The target is a YCII-related domain-containing protein from Actinomycetes, and the binder is a nanobody, a single antibody domain that reaches out through three loops, CDR1, CDR2 and CDR3. Residues are numbered sequentially along each chain, not by an antibody scheme.

Target sequence: MKYLLLAYTSANTWTEEDVSAEEVQRICDFYAQFEKELTESGEWVGSEGLADPSHTRTVRKVGGAPVATDGPYVEAKETLVSFSIVDVASYDRAVEIAARVVDFTGETIEVRPVMQVDFGGDD

Starting design: QVQLVESGGGLVQAGGSLRLSCAASGYTVDDYFVGWFRQAPGKEREGVAAMFRKSGRTLYADSVKGRFTISRDKGKNTVYLQMDSLKPEDTATYYCAANPSYRIYSGRFQWGQGTQVTVSS

Co-folded model of the target and the binder:
Amino acid sequence: MKYLLLAYTSANTWTEEDVSAEEVQRICDFYAQFEKELTESGEWVGSEGLADPSHTRTVRKVGGAPVATDGPYVEAKETLVSFSIVDVASYDRAVEIAARVVDFTGETIEVRPVMQVDFGGDD
Amino acid sequence: QVQLVESGGGLVQAGGSLRLSCAASGYTVDDYFVGWFRQAPGKEREGVAAMFRKSGRTLYADSVKGRFTISRDKGKNTVYLQMDSLKPEDTATYYCAANPSYRIYSGRFQWGQGTQVTVSS
């Protein structure tokens, strides 16, 4: 079953000045190992990091018509910075994978099942 | 997706210089963390130089400080590594890497194919 992992961070917790050459190496090593393991187990679907939040536009219906405005829909202290999709045997396994990322990045991850529709295909 | 293409590698005598280029497509270089990494045979890949998208701040491995300079050309969407005073221990395959995420911890690195640098004594 596929699960969406949505990663959020506070804008106040990240600065470029806090990142050393050693940290860059650790980040690179973590993702290289993480993706290798999940790809070998068949659990990796994909992920993408997102651009600066200033590139966000919101499209919503206003007066019966779609209208685009700059910025995110919901004002919040935390910003969505990446998403991942994993294909795993259980919700608990998806949470385990998310926990590895949280432990490394300090980000908060929302784990949500991707809905599948099955109108009794094999009962 | 980002595509990265390295060029400028080759054979050079110790004390010589080379300039590596990394051409990027799909994104601008000032929107990414961009770095140069190298891997010698039988060794782990190591970071050499990096540039941050927001501030233009640069980082260097201690082994290359004062000899290597990372720079960018926004007009050509290209990042450079100027390598001066080359030593035999600089011999490696050099890779360009980018992280398109707003937060470097949040995204995966995308890698070029690598370019070989060989420094003879």

Everything here, structures and outcomes alike, is computed from predicted complexes and judged at the interface; nothing has been measured.

In the starting model, the binder's Phe33 (CDR1) packs on the target's Val24, while Phe37, Phe109 and Trp111 gather around the target's Cys28. In CDR2, Phe52 rests on Glu16 and Val19, Arg57 hydrogen-bonds to the backbone of the same two residues, and Leu59 covers Ala21. CDR3 does the rest: Tyr102 lies by Asp52, Pro53 and Val81, Arg103 forms a salt bridge with Glu107, Ile104 packs on Ile27, and Arg108 forms a salt bridge with Glu35. This is the first working design.

## Tyr102, in CDR3

If you have time, could you check for me whether phenylalanine in place of Tyr102 gives the target a stronger partner than the working design? Tyr102 packs on the target's Asp52, Pro53 and Val81, and its backbone hydrogen-bonds with the backbone of Leu50.

No, an equivalent one is predicted, so the working design stays as it is. Phe102 still packs on Asp52, Pro53 and Val81 and adds Thr9 and Thr79, though the backbone bond to Leu50 is gone. The likely reason for the tie is that the aromatic ring, which both residues have, supplies most of the contact.

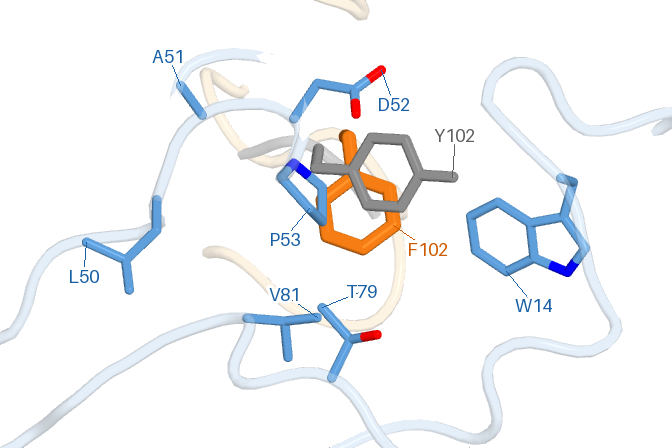
Phenylalanine in place of Tyr102, with the old side chain gray, the new one orange and the target's Trp14, Leu50, Ala51, Asp52, Pro53, Thr79 and Val81 blue. Dashes in these pictures mark polar contacts in a single prediction; the discussion ignores those that don't recur across predictions.

## Lys54 and Phe109

Is the variant with tyrosine in place of Lys54 and aspartate in place of Phe109 a stronger binder than the working design? Lys54, in CDR2, offers a backbone hydrogen bond to the target's Glu16. Phe109, in CDR3, packs on Ile27 and Cys28.

No, it is predicted to be far weaker, and the candidate is dropped. Its modelled placement is too uncertain for new contacts to be read. A plausible cause is Asp109, which would put a negative charge where a greasy ring had covered Ile27 and Cys28, but the two substitutions are not separated.

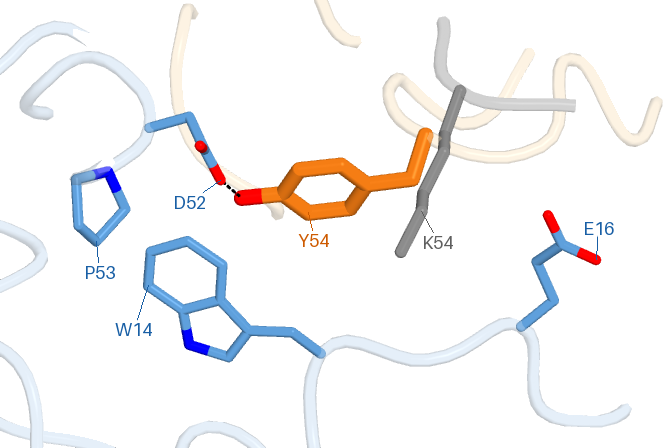
Tyrosine in place of Lys54, near the target's Trp14, Glu16, Asp52 and Pro53.

## Ser106 and Gly107

Should lysine in place of Ser106, together with serine in place of Gly107, be avoided? Ser106 is busy for a small residue: it packs on the target's Val81, hydrogen-bonds to Glu107, and makes a backbone hydrogen bond to Ser82. Gly107 only grazes Tyr31 and Gly49.

Yes, predicted binding drops, and the working design is unchanged. No trustworthy contacts can be listed for the pair. Lysine is much larger than serine and may not fit among those close contacts, though the change at Gly107 could also contribute.

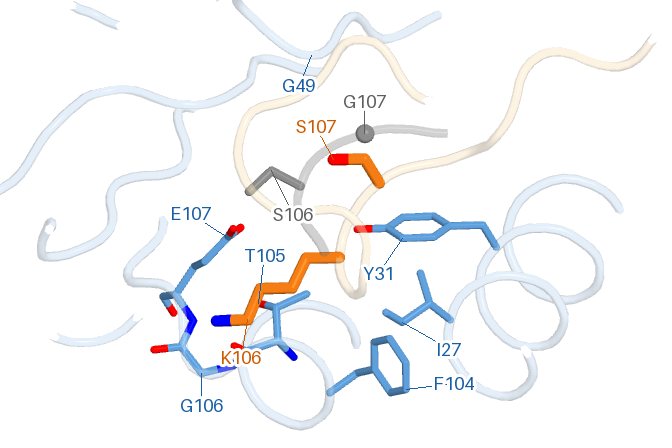
Lysine in place of Ser106 and serine in place of Gly107, laid onto the earlier design's pose, with the target's Ile27, Tyr31, Gly49, Phe104, Thr105, Gly106 and Glu107.

## Tyr102 and Phe109

Would valine in place of Tyr102, combined with isoleucine in place of Phe109, be a gain or a loss for binding to the target? Tyr102 still covers Asp52, Pro53 and Val81, and Phe109 still covers Ile27 and Cys28.

A loss, by prediction, so both aromatic residues remain. The model does not settle on one arrangement for this candidate. Both substitutions stay greasy but remove a ring, so lost aromatic surface is the likely problem; which position matters more cannot be told.

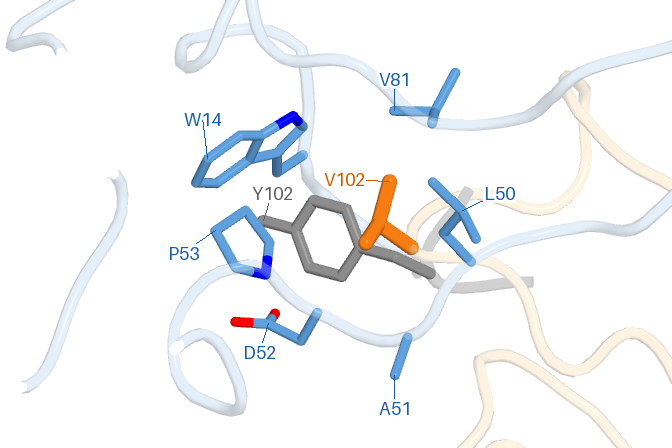
Valine in place of Tyr102, near the target's Trp14, Leu50, Ala51, Asp52, Pro53 and Val81.

## Leu59 and Ser101

True or false: the variant with serine in place of Leu59 and lysine in place of Ser101 would outperform the working design in binding the target. Leu59, at the end of CDR2, packs on Ala21. Ser101, early in CDR3, packs on Gly49.

False, it is predicted to underperform by a wide margin, and it is not carried forward. Again the predicted pose is too unsure to give contacts. Lys101 may be the heavier burden, since it brings a long, charged chain to a spot where a small serine sat against Gly49, but the pair was tried only together.

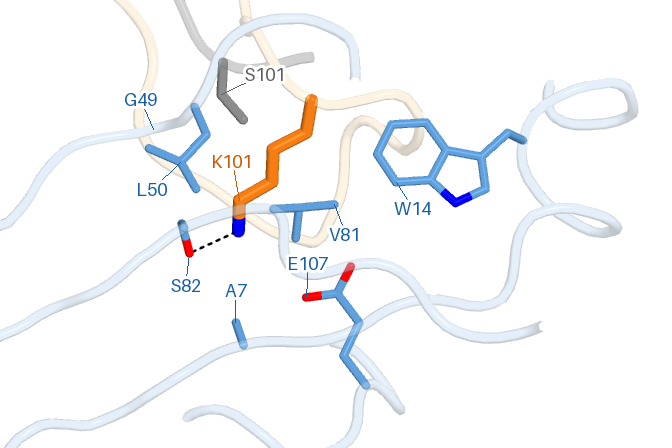
Lysine in place of Ser101, near the target's Ala7, Trp14, Gly49, Leu50, Val81, Ser82 and Glu107.

## Ile104, in CDR3

If you have time, could you check for me whether leucine in place of Ile104 gives the target a stronger partner than the working design? Ile104 packs on the target's Ile27.

Yes, a stronger partner is predicted, and Leu104 joins the working design. The new side chain packs on Val19 instead. Nearby, Phe52 and Arg57 both reach Asp18, Arg57 through a salt bridge, while Arg57 gives up its hydrogen bonds to the backbone of Glu16 and Val19. Leucine and isoleucine are equally greasy and alike in size, so their different shape probably matters, but the mixed contacts explain the gain only in part.

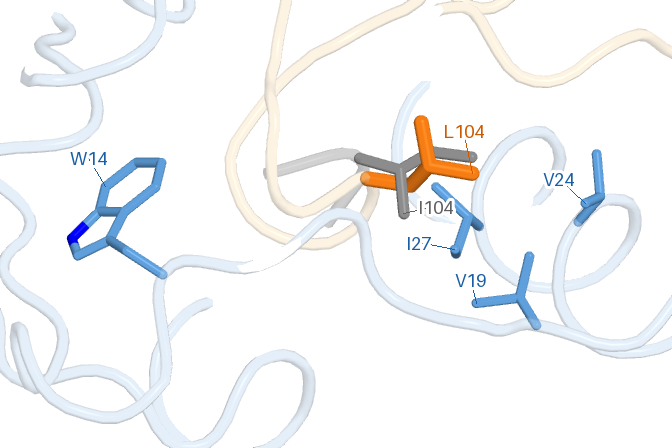
Leucine in place of Ile104, near the target's Trp14, Val19, Val24 and Ile27.

## Tyr102 and Arg103

Is the variant with arginine in place of Tyr102 and asparagine in place of Arg103 a stronger binder than the working design? Tyr102 now packs on the target's Trp14, Thr15, Glu16 and Asp52. Arg103 forms salt bridges with Glu17 and Glu107 and hydrogen-bonds to the backbone of Thr105.

No, it is predicted to be weaker, and the working design keeps both residues. Arg102 does gain a salt bridge with Asp52, and Asn103 packs on Trp14. That probably does not repay the loss of Tyr102's ring and Arg103's two charge pairs.

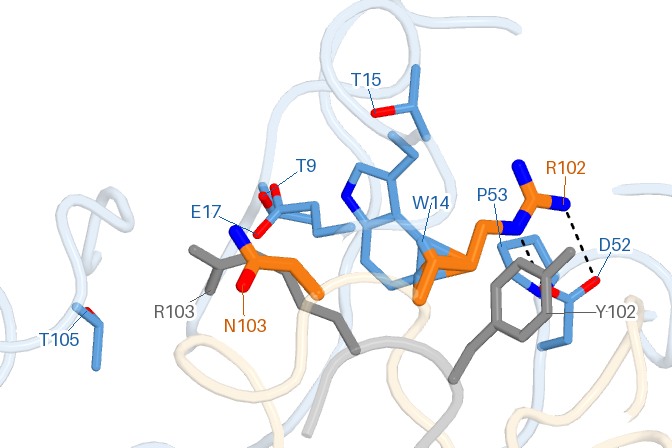
Arginine in place of Tyr102 and asparagine in place of Arg103, near the target's Thr9, Trp14, Thr15, Glu17, Asp52, Pro53 and Thr105.

## Leu59 and Arg108

Should arginine in place of Leu59, together with tyrosine in place of Arg108, be avoided? Leu59 now makes only light contact with Val19, Ser20, Ala21 and Val24. Arg108, late in CDR3, forms a salt bridge with Glu35, packs on Tyr31, and hydrogen-bonds to Ser47.

Yes, predicted binding drops sharply, and the candidate is set aside. It yields no dependable view of the new side chains. Arg59 would bring bulk and charge to a largely uncharged patch, which may be the cause, although the exchange at Arg108 cannot be cleared.

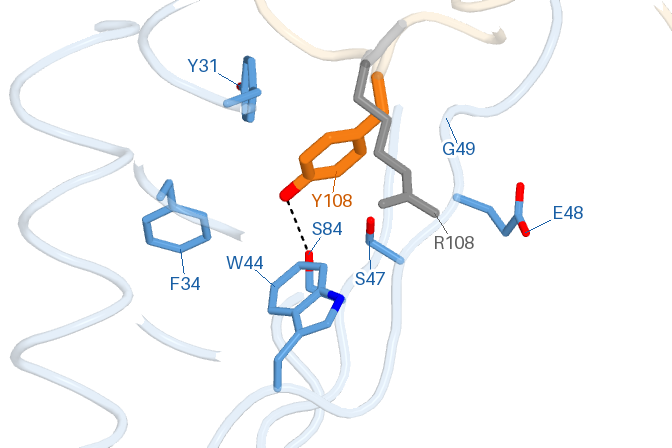
Tyrosine in place of Arg108, near the target's Tyr31, Phe34, Trp44, Ser47, Glu48, Gly49 and Ser84.

## Phe33, Ser101, Arg103 and Arg108

Would leucine in place of Phe33, valine in place of Ser101, leucine in place of Arg103 and phenylalanine in place of Arg108, all at once, be a gain or a loss for binding to the target? Phe33 packs on Val24 and Ser101 brushes Gly49 and Leu50. Arg103 has its salt bridges with Glu17 and Glu107, and Arg108 its salt bridge with Glu35.

A gain, by prediction, and all four enter the working design. The binder shifts on the target. Leu33 keeps Val24, Val101 packs on Trp14, Leu103 on Gly49 and Val81, and Phe108 on Ser47, Glu48, Gly49 and Ser82. Greasy contact seems to more than replace the lost charge pairs, but no single substitution can claim the credit.

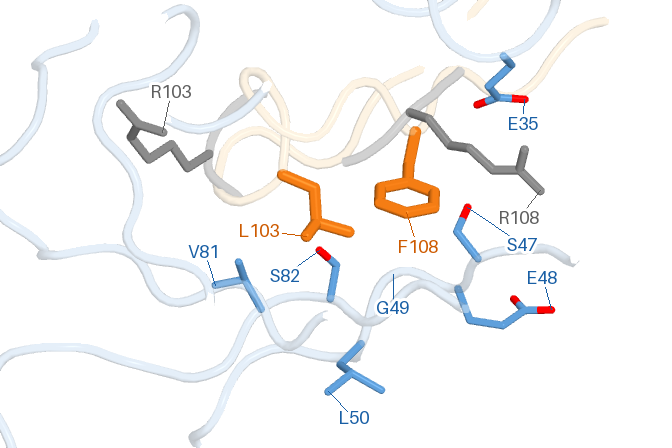
Phenylalanine in place of Arg108 and leucine in place of Arg103, near the target's Glu35, Ser47, Glu48, Gly49, Leu50, Val81 and Ser82.

## Val29, in CDR1

True or false: the variant with leucine in place of Val29 would outperform the working design in binding the target. Val29 sits at the edge, with only a faint touch on Asp52.

False, the two are predicted to tie, and Val29 stays. Leu29 has no lasting contact with the target. One greasy residue replaces another where little is touched, which probably accounts for the result.

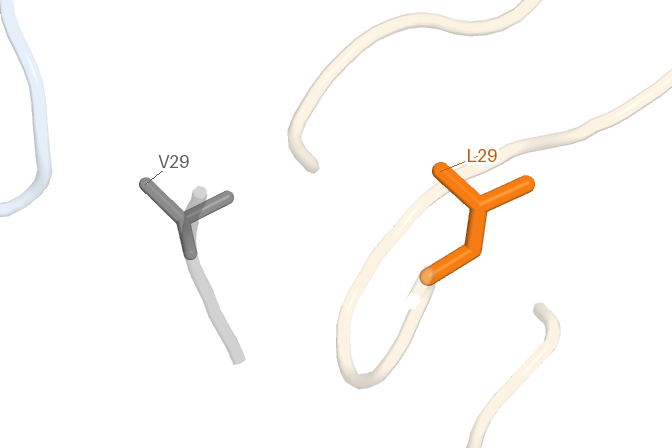
Leucine in place of Val29, with the old binder laid onto the new pose and no target residue close enough to be drawn.

## Thr58 and Asn99

If you have time, could you check for me whether alanine in place of Thr58, with threonine in place of Asn99, gives the target a stronger partner than the working design? Neither Thr58, in CDR2, nor Asn99, at the start of CDR3, holds any lasting contact with the target.

Yes, a stronger partner is predicted, and both substitutions are carried forward. Yet Ala58 and Thr99 do not hold the target either. The contacts leave this gain unexplained, and the pair cannot be divided.

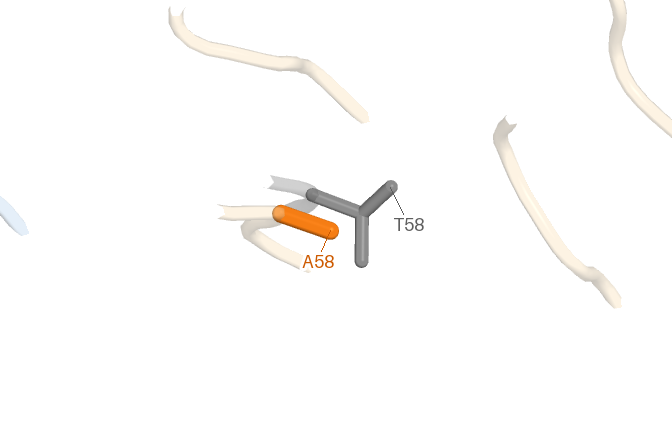
Alanine in place of Thr58, with no target residue close enough to be drawn.

## Leu59 and Tyr102

Is the variant with serine in place of Leu59 and histidine in place of Tyr102 a stronger binder than the working design? Leu59 packs on Val19, Ser20 and Ala21. Tyr102 packs on residues from Leu50 to Pro53 and on Val81, and hydrogen-bonds to the backbone of Leu50, Ala51 and Asp52.

Yes, it is predicted to be stronger, and it becomes the working design. Ser59 packs on Ser20 and hydrogen-bonds to the backbone of Ala21. His102 keeps its hydrogen bond to the backbone of Leu50 and packs on Ala51, Asp52 and Val81. Small polar Ser59 and aromatic His102 both seem to suit their places, though their shares in the gain are unknown.

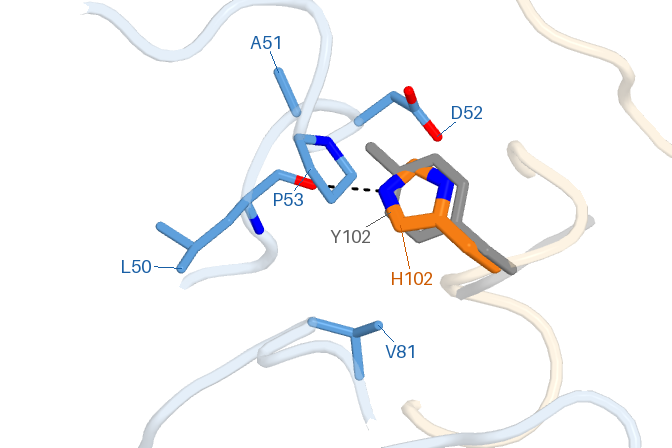
Histidine in place of Tyr102, near the target's Leu50, Ala51, Asp52, Pro53 and Val81.

## Ser55 and Phe108

Should tyrosine in place of Ser55, together with lysine in place of Phe108, be avoided? Ser55, in CDR2, hydrogen-bonds to Glu16. Phe108 lies across Ser47, Glu48, Gly49 and Ser82.

Yes, predicted binding drops, so Ser55 and Phe108 remain. Tyr55 merely skims Glu16. Lys108 hydrogen-bonds to Ser47 but no longer packs on Gly49 or Ser82. The lost hydrogen bond and the lost aromatic cover probably both cost something, in unknown proportion.

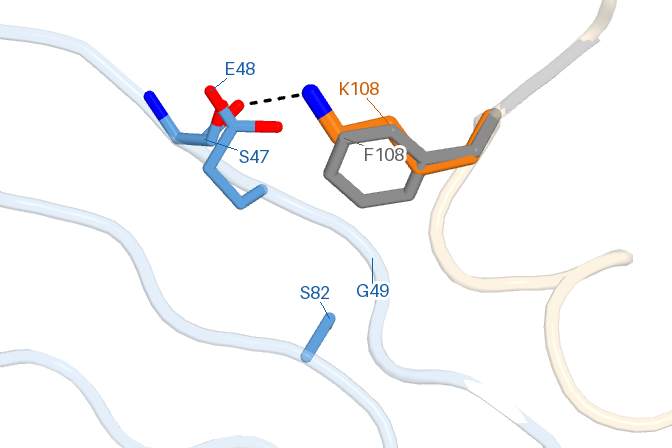
Lysine in place of Phe108, near the target's Ser47, Glu48, Gly49 and Ser82.

## Asp30, in CDR1

Would glutamate in place of Asp30 be a gain or a loss for binding to the target? Asp30 sits close to the target's Asp52, negative beside negative.

Neither one, by prediction, and Asp30 stays. The longer Glu30 packs on Asp52 and hydrogen-bonds to its backbone, but the like charges remain close. That unrelieved repulsion may offset the new contacts.

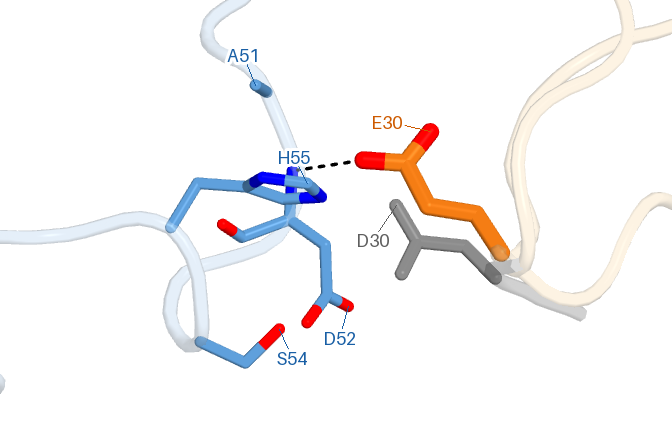
Glutamate in place of Asp30, near the target's Ala51, Asp52, Ser54 and His55.

## Tyr27, Asp31, Gly107 and Phe108

True or false: the variant with lysine in place of Tyr27, glycine in place of Asp31, proline in place of Gly107 and glycine in place of Phe108 would outperform the working design in binding the target. Tyr27 has no lasting contact, Asp31 sits near the like-charged Glu16, and Gly107 lightly touches Ile27 and Tyr31. Phe108 still covers Ser47, Glu48, Gly49 and Ser82.

False, it is predicted to underperform badly, and the working design stands. The modelled complex is too ill-defined to show what replaces the old contacts. Gly108 has no side chain to cover that patch, a likely part of the loss, but four substitutions came together.

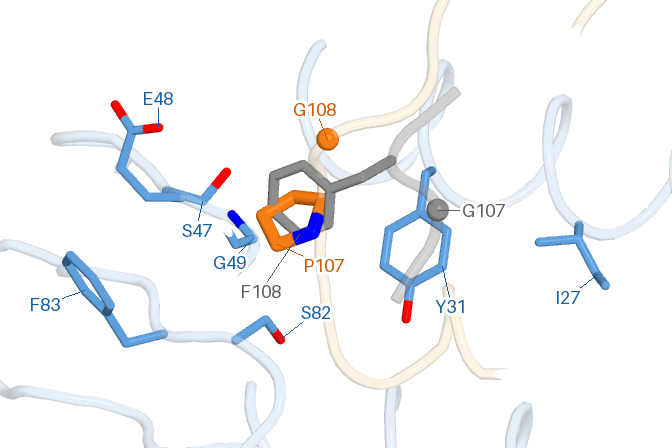
Proline in place of Gly107 and glycine in place of Phe108, laid onto the earlier design's pose, with the target's Ile27, Tyr31, Ser47, Glu48, Gly49, Ser82 and Phe83.

## The design that remains

The overall best is the candidate that brought in Ser59 and His102, on top of the substitutions carried forward before it. It is predicted to be a far stronger binder than the starting design.

Final design: QVQLVESGGGLVQAGGSLRLSCAASGYTVDDYLVGWFRQAPGKEREGVAAMFRKSGRASYADSVKGRFTISRDKGKNTVYLQMDSLKPEDTATYYCAATPVHLLYSGFFQWGQGTQVTVSS

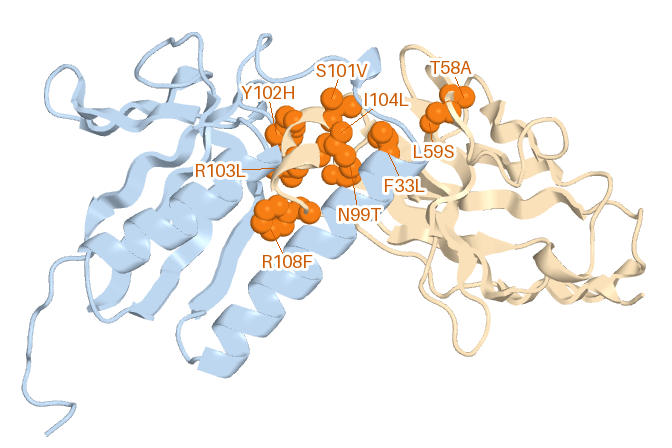
The whole final complex, with the target pale blue, the binder pale orange and the side chains that differ from the start shown as orange spheres.

## What this target wants from a binder

The predictions favor a mostly greasy CDR3 with polar contacts around it. At binder position 104, leucine is preferred to isoleucine, the clearest lesson because that substitution was tried alone. It ends up against the target's Trp14, Val19 and Ile27. Position 102 favors an aromatic residue beside Asp52 and Val81: phenylalanine ties with tyrosine and histidine appears in a winning pair, while valine and arginine appear in losing ones.

Phenylalanine at 108 suits the patch from Ser47 to Gly49 together with Ser82; lysine and glycine there belong to losing combinations. Valine at 101 and leucine at 103 arrived in the same successful group, so their separate worth is unproven. Phe109 is best kept over Val24 and Cys28, since both combinations that replaced it lost.

Around this core, the predictions favor small polar residues: Ser55 to hydrogen-bond with Glu16, Ser106 with Ser82, and Ser59 with the backbone of Ala21. Ser59 also appeared in an early losing pair, so its value may depend on its surroundings. Arg57 is worth keeping for its salt bridge with Glu17, though it was never varied.

What to avoid, with the doubt that shared trials leave, is lysine at 101 or 106, arginine at 59, aspartate at 109, and changes to Gly107. Losing a salt bridge need not be fatal if well-fitted greasy contact replaces it. And the gain from Ala58 and Thr99 is a reminder that contacts alone do not explain every prediction.